# Shaping a minibinder against a Rhodobacterales protein

Our target was a Tat pathway signal sequence domain protein from Rhodobacterales. The site lay mostly across its strands, where hydrophobic side chains were bordered by charged ones, and also took in some loop residues and an N-terminal helix.

Target sequence: MKIAAIIAYLLTSAIGAAAEDTNSNAQITVELNTIEPVETGCQATFLTTNEHKEDVEKIVFEAVLFDTEGAVVLLTLFDFGSIPAGRPRVRQFVIPQQDCDALGSILINGVTTCSGADLTASICEAGVVVLSRTDIELLG

The starting binder, 89 residues long: SSPEGERLKQALMRDGQARVDRMIAEGDVSPEKLAKVNFDMLATVHRIAPVLSEEDIAEIYRFMFKLGREVYEARQALGLDSLMGLTPN

Predicted complex (target, then binder):
């Protein structure tokens, strides 16, 4: 059984039950735009947008990286910093010592931090939408 | 989970915690060293998977995220760059 399915199952089922009051139908879109080998590993470039009315001052994602056979190869945090309301941001991460060709998919497993006026990790996570322009799937 | 699986799970998590605690105590909190802890723990999970339940594996992964968060926070306290990232300016 795939390890990512276990983690996603445990985390997502707990969050989906608490729909009290949200101004937060707004989305935070995370697009995996490019994957490129670099000297120190594999560079992933993301494009993000924020539909909330408030600036995101800091957002940090939990991520699970899988190889092409579906095995977990890295569990990490991606600190995307700020994402101003209505203004896209590009963020790049180098996955150390990782062959890009061996990387099969990336799961955005959740949001550990989301700060800004009236923003919480739960509010931000509820609106996260992922997509990929690359052969590597972005899941979430 | 089996008694053997429980014992091995706890030993793995204790060893991982000890490595991260040492990194933080020494002020040596690089993303490369965290990735090495990750790789070593995942290699162990692969070897002992036959005695682990799905719940055991999920718990180990949540624990590994906790370790990553601790390193991230230690790096922030030292004023270092974001874990595993380049930030465009």

The binder met the target through its second helix, its third helix and its C-terminal loop. Every structure and outcome here was computed rather than measured, with effects judged by comparing predicted interfaces. Each trial began from the best design so far, which we will call the reference, and was compared with it.

## Trial 1: I57N, R62D and Q76E

We begin in the third helix, where I57N, R62D and Q76E together left the modelled interface about the same. Glu76 formed a salt bridge with target Lys58, which the glutamine had only grazed. Asn57 gave up a faint contact with target Ile3, and position 62 stayed out of steady contact. Elsewhere, binder Asn38 and Leu86 lost some packing, which may have offset the new charge pair. The starting design remained the reference.

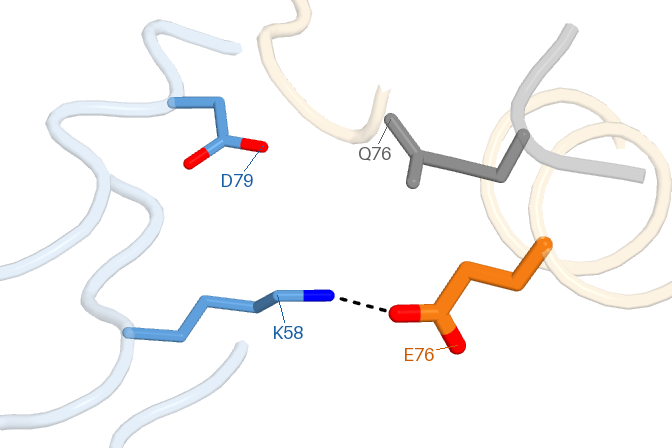
Q76E beside target Lys58 and Asp79, with the old side chain in gray, the new one in orange and the target's residues in blue. Each close-up shows one of several predicted models, with close polar atoms joined by dashes; a bond that most other predictions lack is treated as absent in the text.

## Trial 2: I57L, S82D and L86Q

Combining I57L, S82D and L86Q made no appreciable difference, and none was kept. Leu57 reached Lys2 and Ile6 in the target's helix. In the binder's loop, Asp82 lay against target Asp79 without the serine's hydrogen bond, while Gln86 left target Gln92 to touch Arg91 and hydrogen-bond to the Asp79 backbone. The gains and losses may simply have balanced.

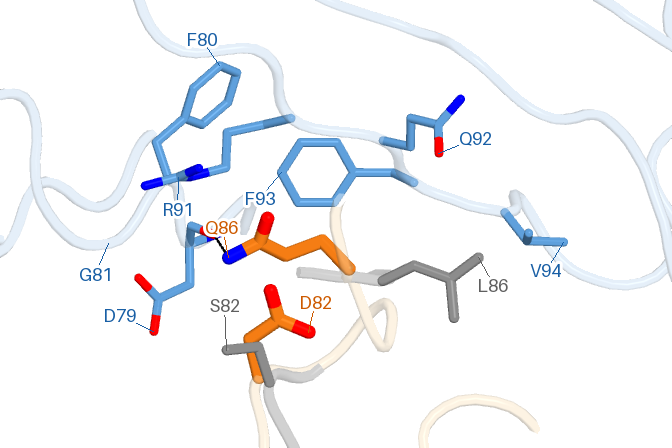
L86Q and S82D, with target residues including Asp79, Arg91 and Gln92.

## Trial 3: G68L

With G68L, in the third helix, the modelled interface improved greatly. Glycine had scarcely reached target Leu77, whereas leucine rested across Leu75, Thr76 and Leu77. The likely explanation is that it filled an empty space over a largely hydrophobic strand. Leucine also favors a helix more than glycine does, which may have helped. This design became the reference.

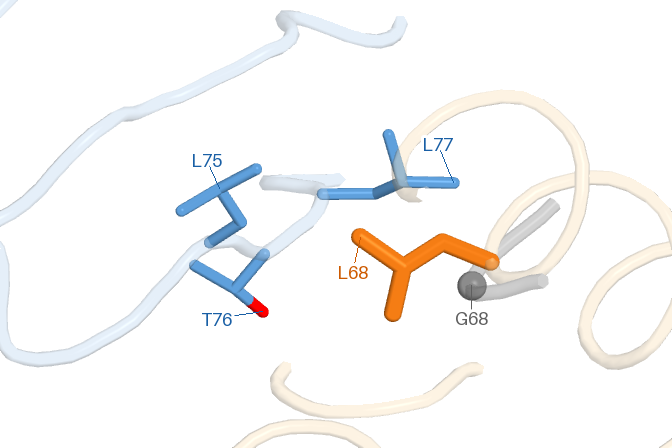
G68L with target Leu75, Thr76 and Leu77.

## Trial 4: L12V

The substitution L12V left the modelled interface essentially unchanged. Position 12 sat in the binder's first helix, and neither leucine nor valine made lasting contact with the target, so the shorter side chain presumably had little to alter there. Leu12 stayed.

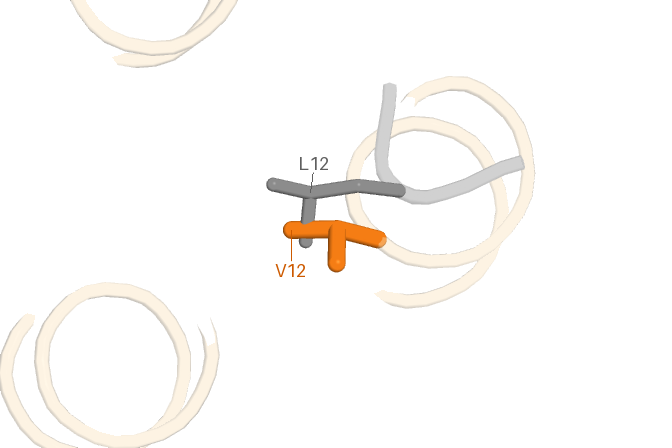
L12V, with no target residue near enough to be drawn.

## Trial 5: Y61W

The modelled interface deteriorated with Y61W. From the third helix, tyrosine had touched target Val72 and Leu75. Tryptophan kept Val72 but exchanged Leu75 for Val64, and binder Phe65 and Arg69 picked up contacts of their own. Perhaps the larger ring fitted less well over target Leu75, and the additions could not compensate. The reference kept Tyr61.

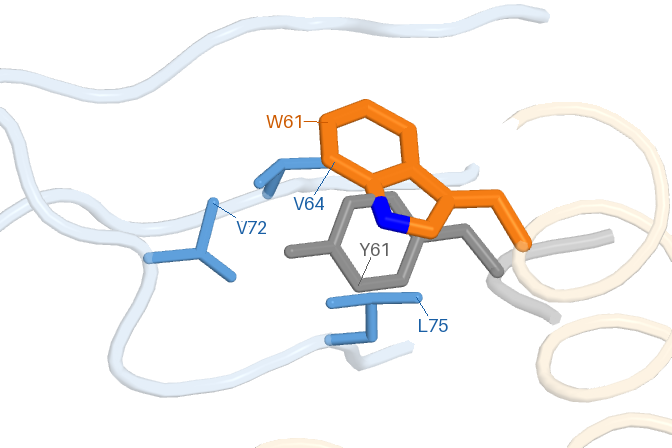
Y61W among target Val64, Val72 and Leu75.

## Trial 6: F65V, R69W and L86H

When F65V, R69W and L86H came together, the modelled interface deteriorated sharply. The binder could no longer be placed reliably, so there were no new contacts to interpret. In the reference, Phe65 had covered target Glu62, Ala63, Val64 and Leu75, while binder Arg69 and Leu86 made only glancing contact. That made the lost ring a natural suspect, although this trial could not separate the substitutions. All were dropped.

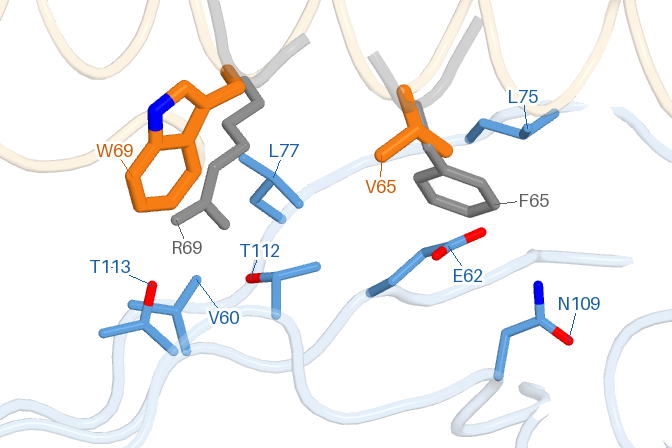
F65V and R69W, with target residues including Glu62, Leu75, Leu77 and Thr112.

## Trial 7: Y72D

On its own, Y72D caused a large deterioration of the modelled interface. This third-helix tyrosine had hydrogen-bonded to target Lys58 and Asp79 while leaning against Leu77 and Asp79. Aspartate retained only the Leu77 contact. It was probably too short to reach the same polar partners, and its negative charge may have been unwelcome near target Asp79. Tyr72 was retained.

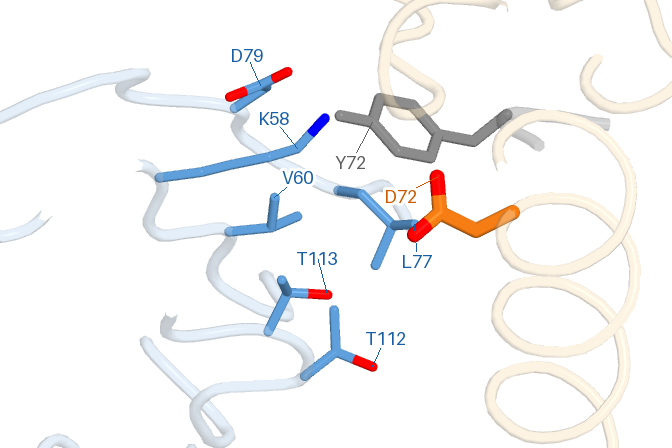
Y72D and nearby target residues, including Lys58, Leu77 and Asp79.

## Trial 8: F65L, Y72N and L86K

The set F65L, Y72N and L86K made the modelled interface deteriorate severely and was discarded. The prediction offered no trustworthy arrangement of the two chains. Both Phe65 and Tyr72 had lost their rings, and it is plausible that a smaller hydrophobic residue and a short amide could not replace them. A contribution from Lys86 in the binder's loop could not be excluded.

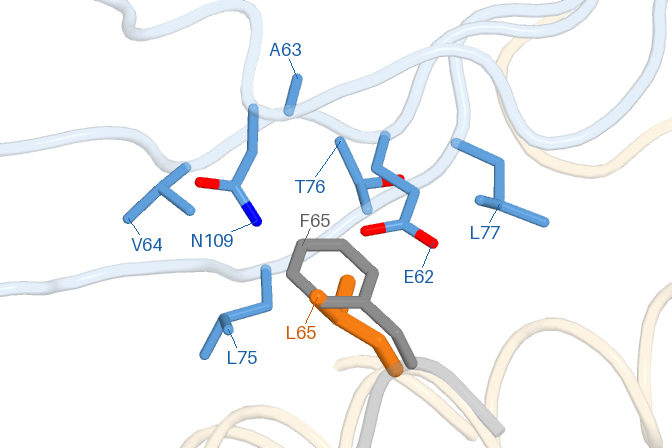
F65L, with target residues including Glu62, Ala63, Val64 and Leu75.

## Trial 9: M64E

After M64E, the modelled interface deteriorated. Both side chains reached from the third helix to target Leu75, so the contacts alone did not explain the result. Chemistry suggests a reason: pressing a carboxylate against leucine costs it some surrounding water and offers no polar partner in return. Met64 remained.

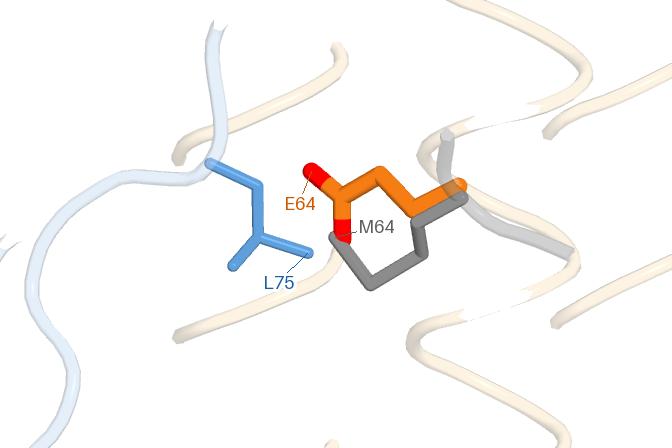
M64E next to target Leu75.

## Trial 10: L68F

Back at position 68, L68F made the modelled interface deteriorate markedly. Phenylalanine still touched target Leu75 and Leu77 but lost Thr76. Its neighbors were affected too: binder Phe65 came away from target Ala63, and binder Tyr72 from target Leu77. Taken with trial 3, this suggested a space that glycine underfilled and a rigid ring overfilled. Leu68 was kept.

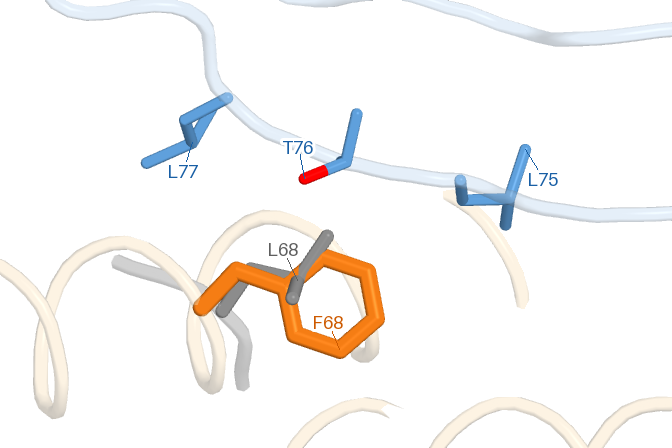
L68F alongside target Leu75, Thr76 and Leu77.

## Trial 11: F39R, R47K and P88V

With F39R, R47K and P88V, the modelled interface improved. In the second helix, Arg39 preserved the phenylalanine's contact with target Leu74 and added a hydrogen bond to the backbone of target Pro96. Position 47 had no steady partner before or after. In the loop, Val88 met target Gln92, where the reference's proline had made no lasting contact.

Binder Ala35 also gained contact with target Pro96, binder His46 hydrogen-bonded to the backbone of target Val72, and packing against target Leu75 passed from binder Leu42 to Asn38. No single substitution could be credited from this trial, and all three entered the new reference alongside G68L.

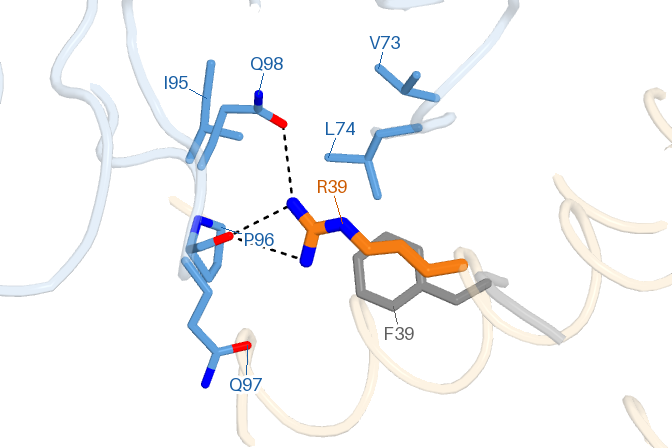
F39R, with target residues including Leu74, Ile95 and Pro96.

## Trial 12: R39M

R39M led the modelled interface to deteriorate. Methionine maintained the packing against target Leu74, but the hydrogen bond to target Pro96 disappeared, as did binder Ala35's contact with that proline. Arginine therefore seemed to do two jobs, offering its hydrocarbon stem to a leucine and its polar tip to a backbone carbonyl. It stayed in the reference.

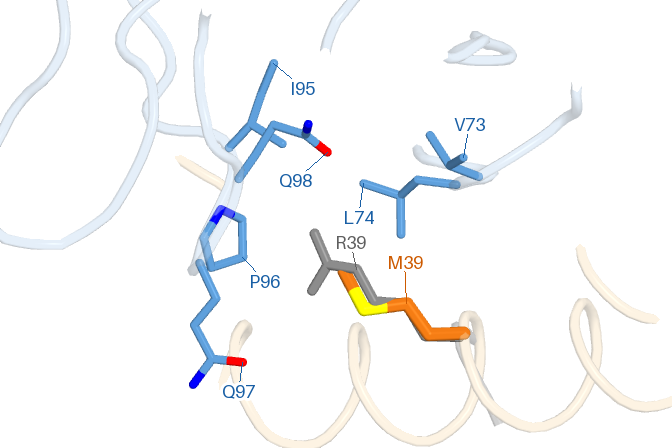
R39M near target Val73, Leu74 and the stretch from Ile95 to Gln98.

## Trial 13: V88E

The modelled interface held roughly steady with V88E. Valine's packing against target Gln92 was lost, and glutamate only brushed target Val90 and Arg91. That tolerance suggested that the Val88 side-chain contact had not been the main source of the gain in trial 11. The reference was unchanged.

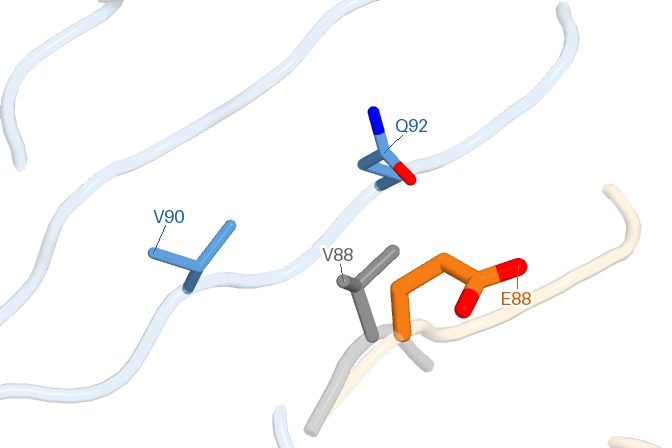
V88E with target Val90 and Gln92.

## Trial 14: L42Y

A steep deterioration of the modelled interface followed L42Y, in the second helix. Leucine had spanned target Val72, Val73 and Leu74, and tyrosine lost the last of these. Binder Ala35 also parted from target Pro96, and binder His46 lost its hydrogen bond to target Val72. The bulkier ring may have displaced the helix, a cost that extra packing by binder Met84 apparently did not repay. Leu42 stayed.

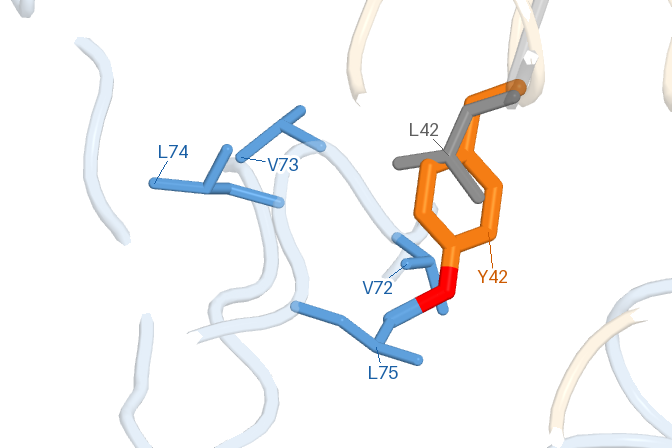
L42Y beside target Val72, Val73, Leu74 and Leu75.

## Trial 15: Q76R

Q76R left the modelled interface much as it was and was not adopted. Glutamine had lightly touched target Lys58 and Asp79, and arginine brought a positive charge close to that lysine. Recall that a salt bridge from this position came with no net gain in trial 1. Charge here seemed to matter little, perhaps because water screened it.

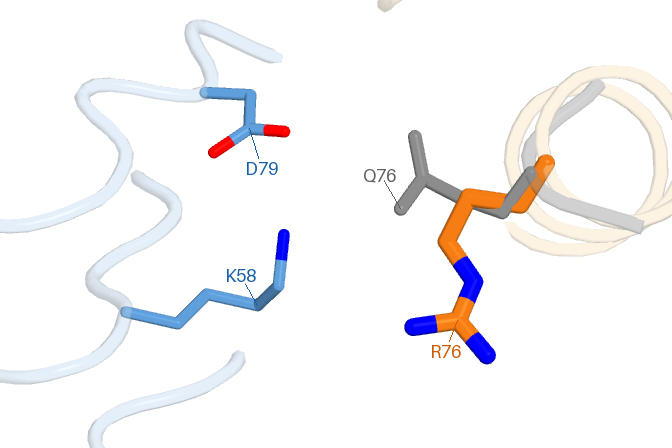
Q76R with target Lys58 and Asp79.

## Trial 16: N38S

With N38S, in the second helix, the modelled interface showed no clear change. Serine gave up the asparagine's packing against target Leu74 and Leu75 but preserved the hydrogen bond to the Leu75 backbone. The packing thus appeared dispensable, at least while that bond survived. The reference kept Asn38.

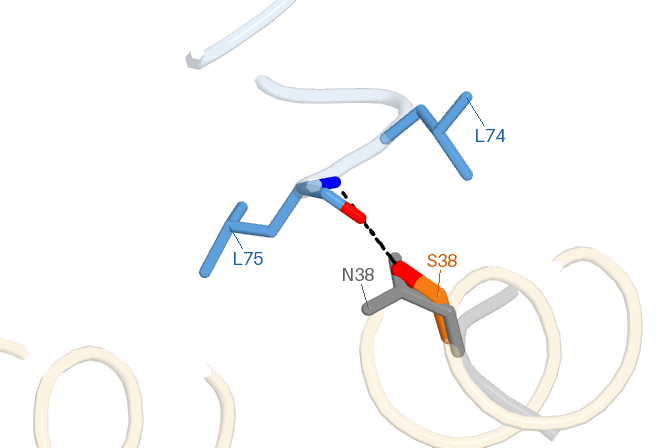
N38S next to target Leu74 and Leu75.

## Trial 17: R39Y, L42E and G85E

Together, R39Y, L42E and G85E made the modelled interface deteriorate greatly. Tyr39 kept neither of the arginine's partners, target Leu74 and Pro96, and Glu42 retained only target Val72. Binder Asn38 also lost its hydrogen bond to target Leu75. There were gains, including a bond between the backbones of binder Glu85 and target Val94. Still, the losses along the second helix, where a charge now faced hydrophobic residues, probably dominated. Individual effects could not be separated, and nothing was carried forward.

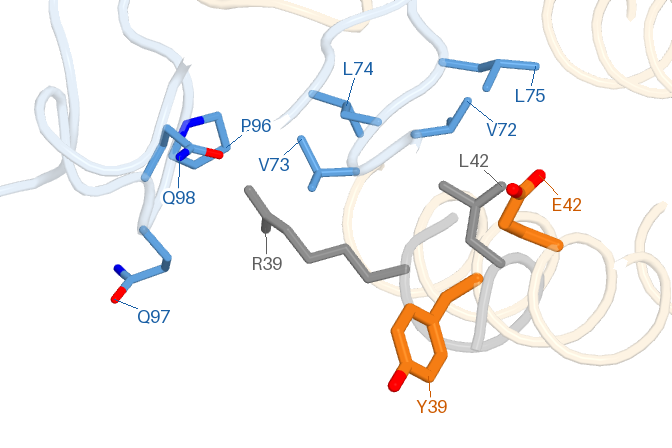
L42E and R39Y, with target residues including Val72, Val73, Leu74 and Pro96.

## Trial 18: R39I, M64F and F65Y

The modelled interface deteriorated heavily with R39I, M64F and F65Y. Ile39 fell out of steady contact with the target, while Phe64 touched target Leu75 as methionine had. Tyr65 hydrogen-bonded to the backbone of target Ala63 but no longer packed against Ala63 or Val64. Losing the arginine may have contributed, as in trial 12, and so may crowding by the adjacent rings. The reference stood.

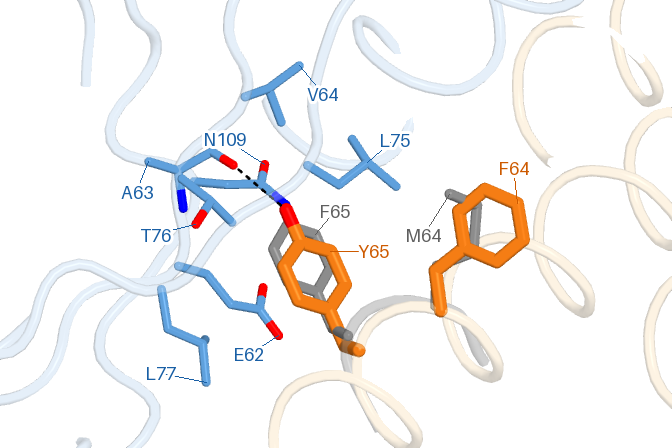
F65Y and M64F, with target residues including Glu62, Ala63, Val64 and Leu75.

## The design with G68L, F39R, R47K and P88V

The best design overall was the one from trial 11, carrying G68L, F39R, R47K and P88V. Its modelled interface was greatly improved over the start and was predicted with confidence, though whether it really binds is unknown.

Final sequence: SSPEGERLKQALMRDGQARVDRMIAEGDVSPEKLAKVNRDMLATVHKIAPVLSEEDIAEIYRFMFKLLREVYEARQALGLDSLMGLTVN

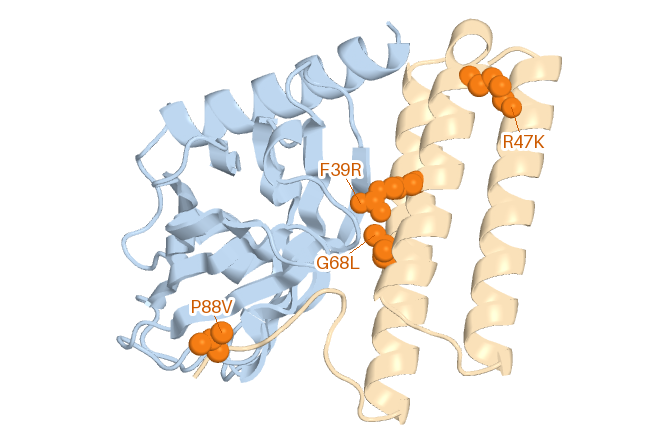
The whole final complex, with the target in pale blue, the binder in pale orange and the side chains that differ from the start as orange spheres.

So what did this target want? The predictions favored well-fitted hydrophobic side chains over the target's stretch from Val72 to Leu77. On the binder, that meant leucine at 68 and 42, methionine at 64 and tyrosine at 61. Phenylalanine at 65 probably belonged with them, although it was only ever replaced alongside other substitutions.

Around that center, they favored side chains able both to pack and to hydrogen-bond: binder Tyr72 reaching target Lys58 and Asp79, and binder Arg39 reaching the backbone of target Pro96. Binder position 38 accepted asparagine or serine, each bonding to the target's backbone, and positions 12, 76 and 88 tolerated the single substitutions tried.

They disfavored larger aromatic side chains at binder positions 42, 61 and 68, an unfilled space at 68, and acidic residues at 64 and 72. New contacts alone were no guarantee, and the predictions favored adding them where the central packing and its flanking hydrogen bonds stayed largely intact.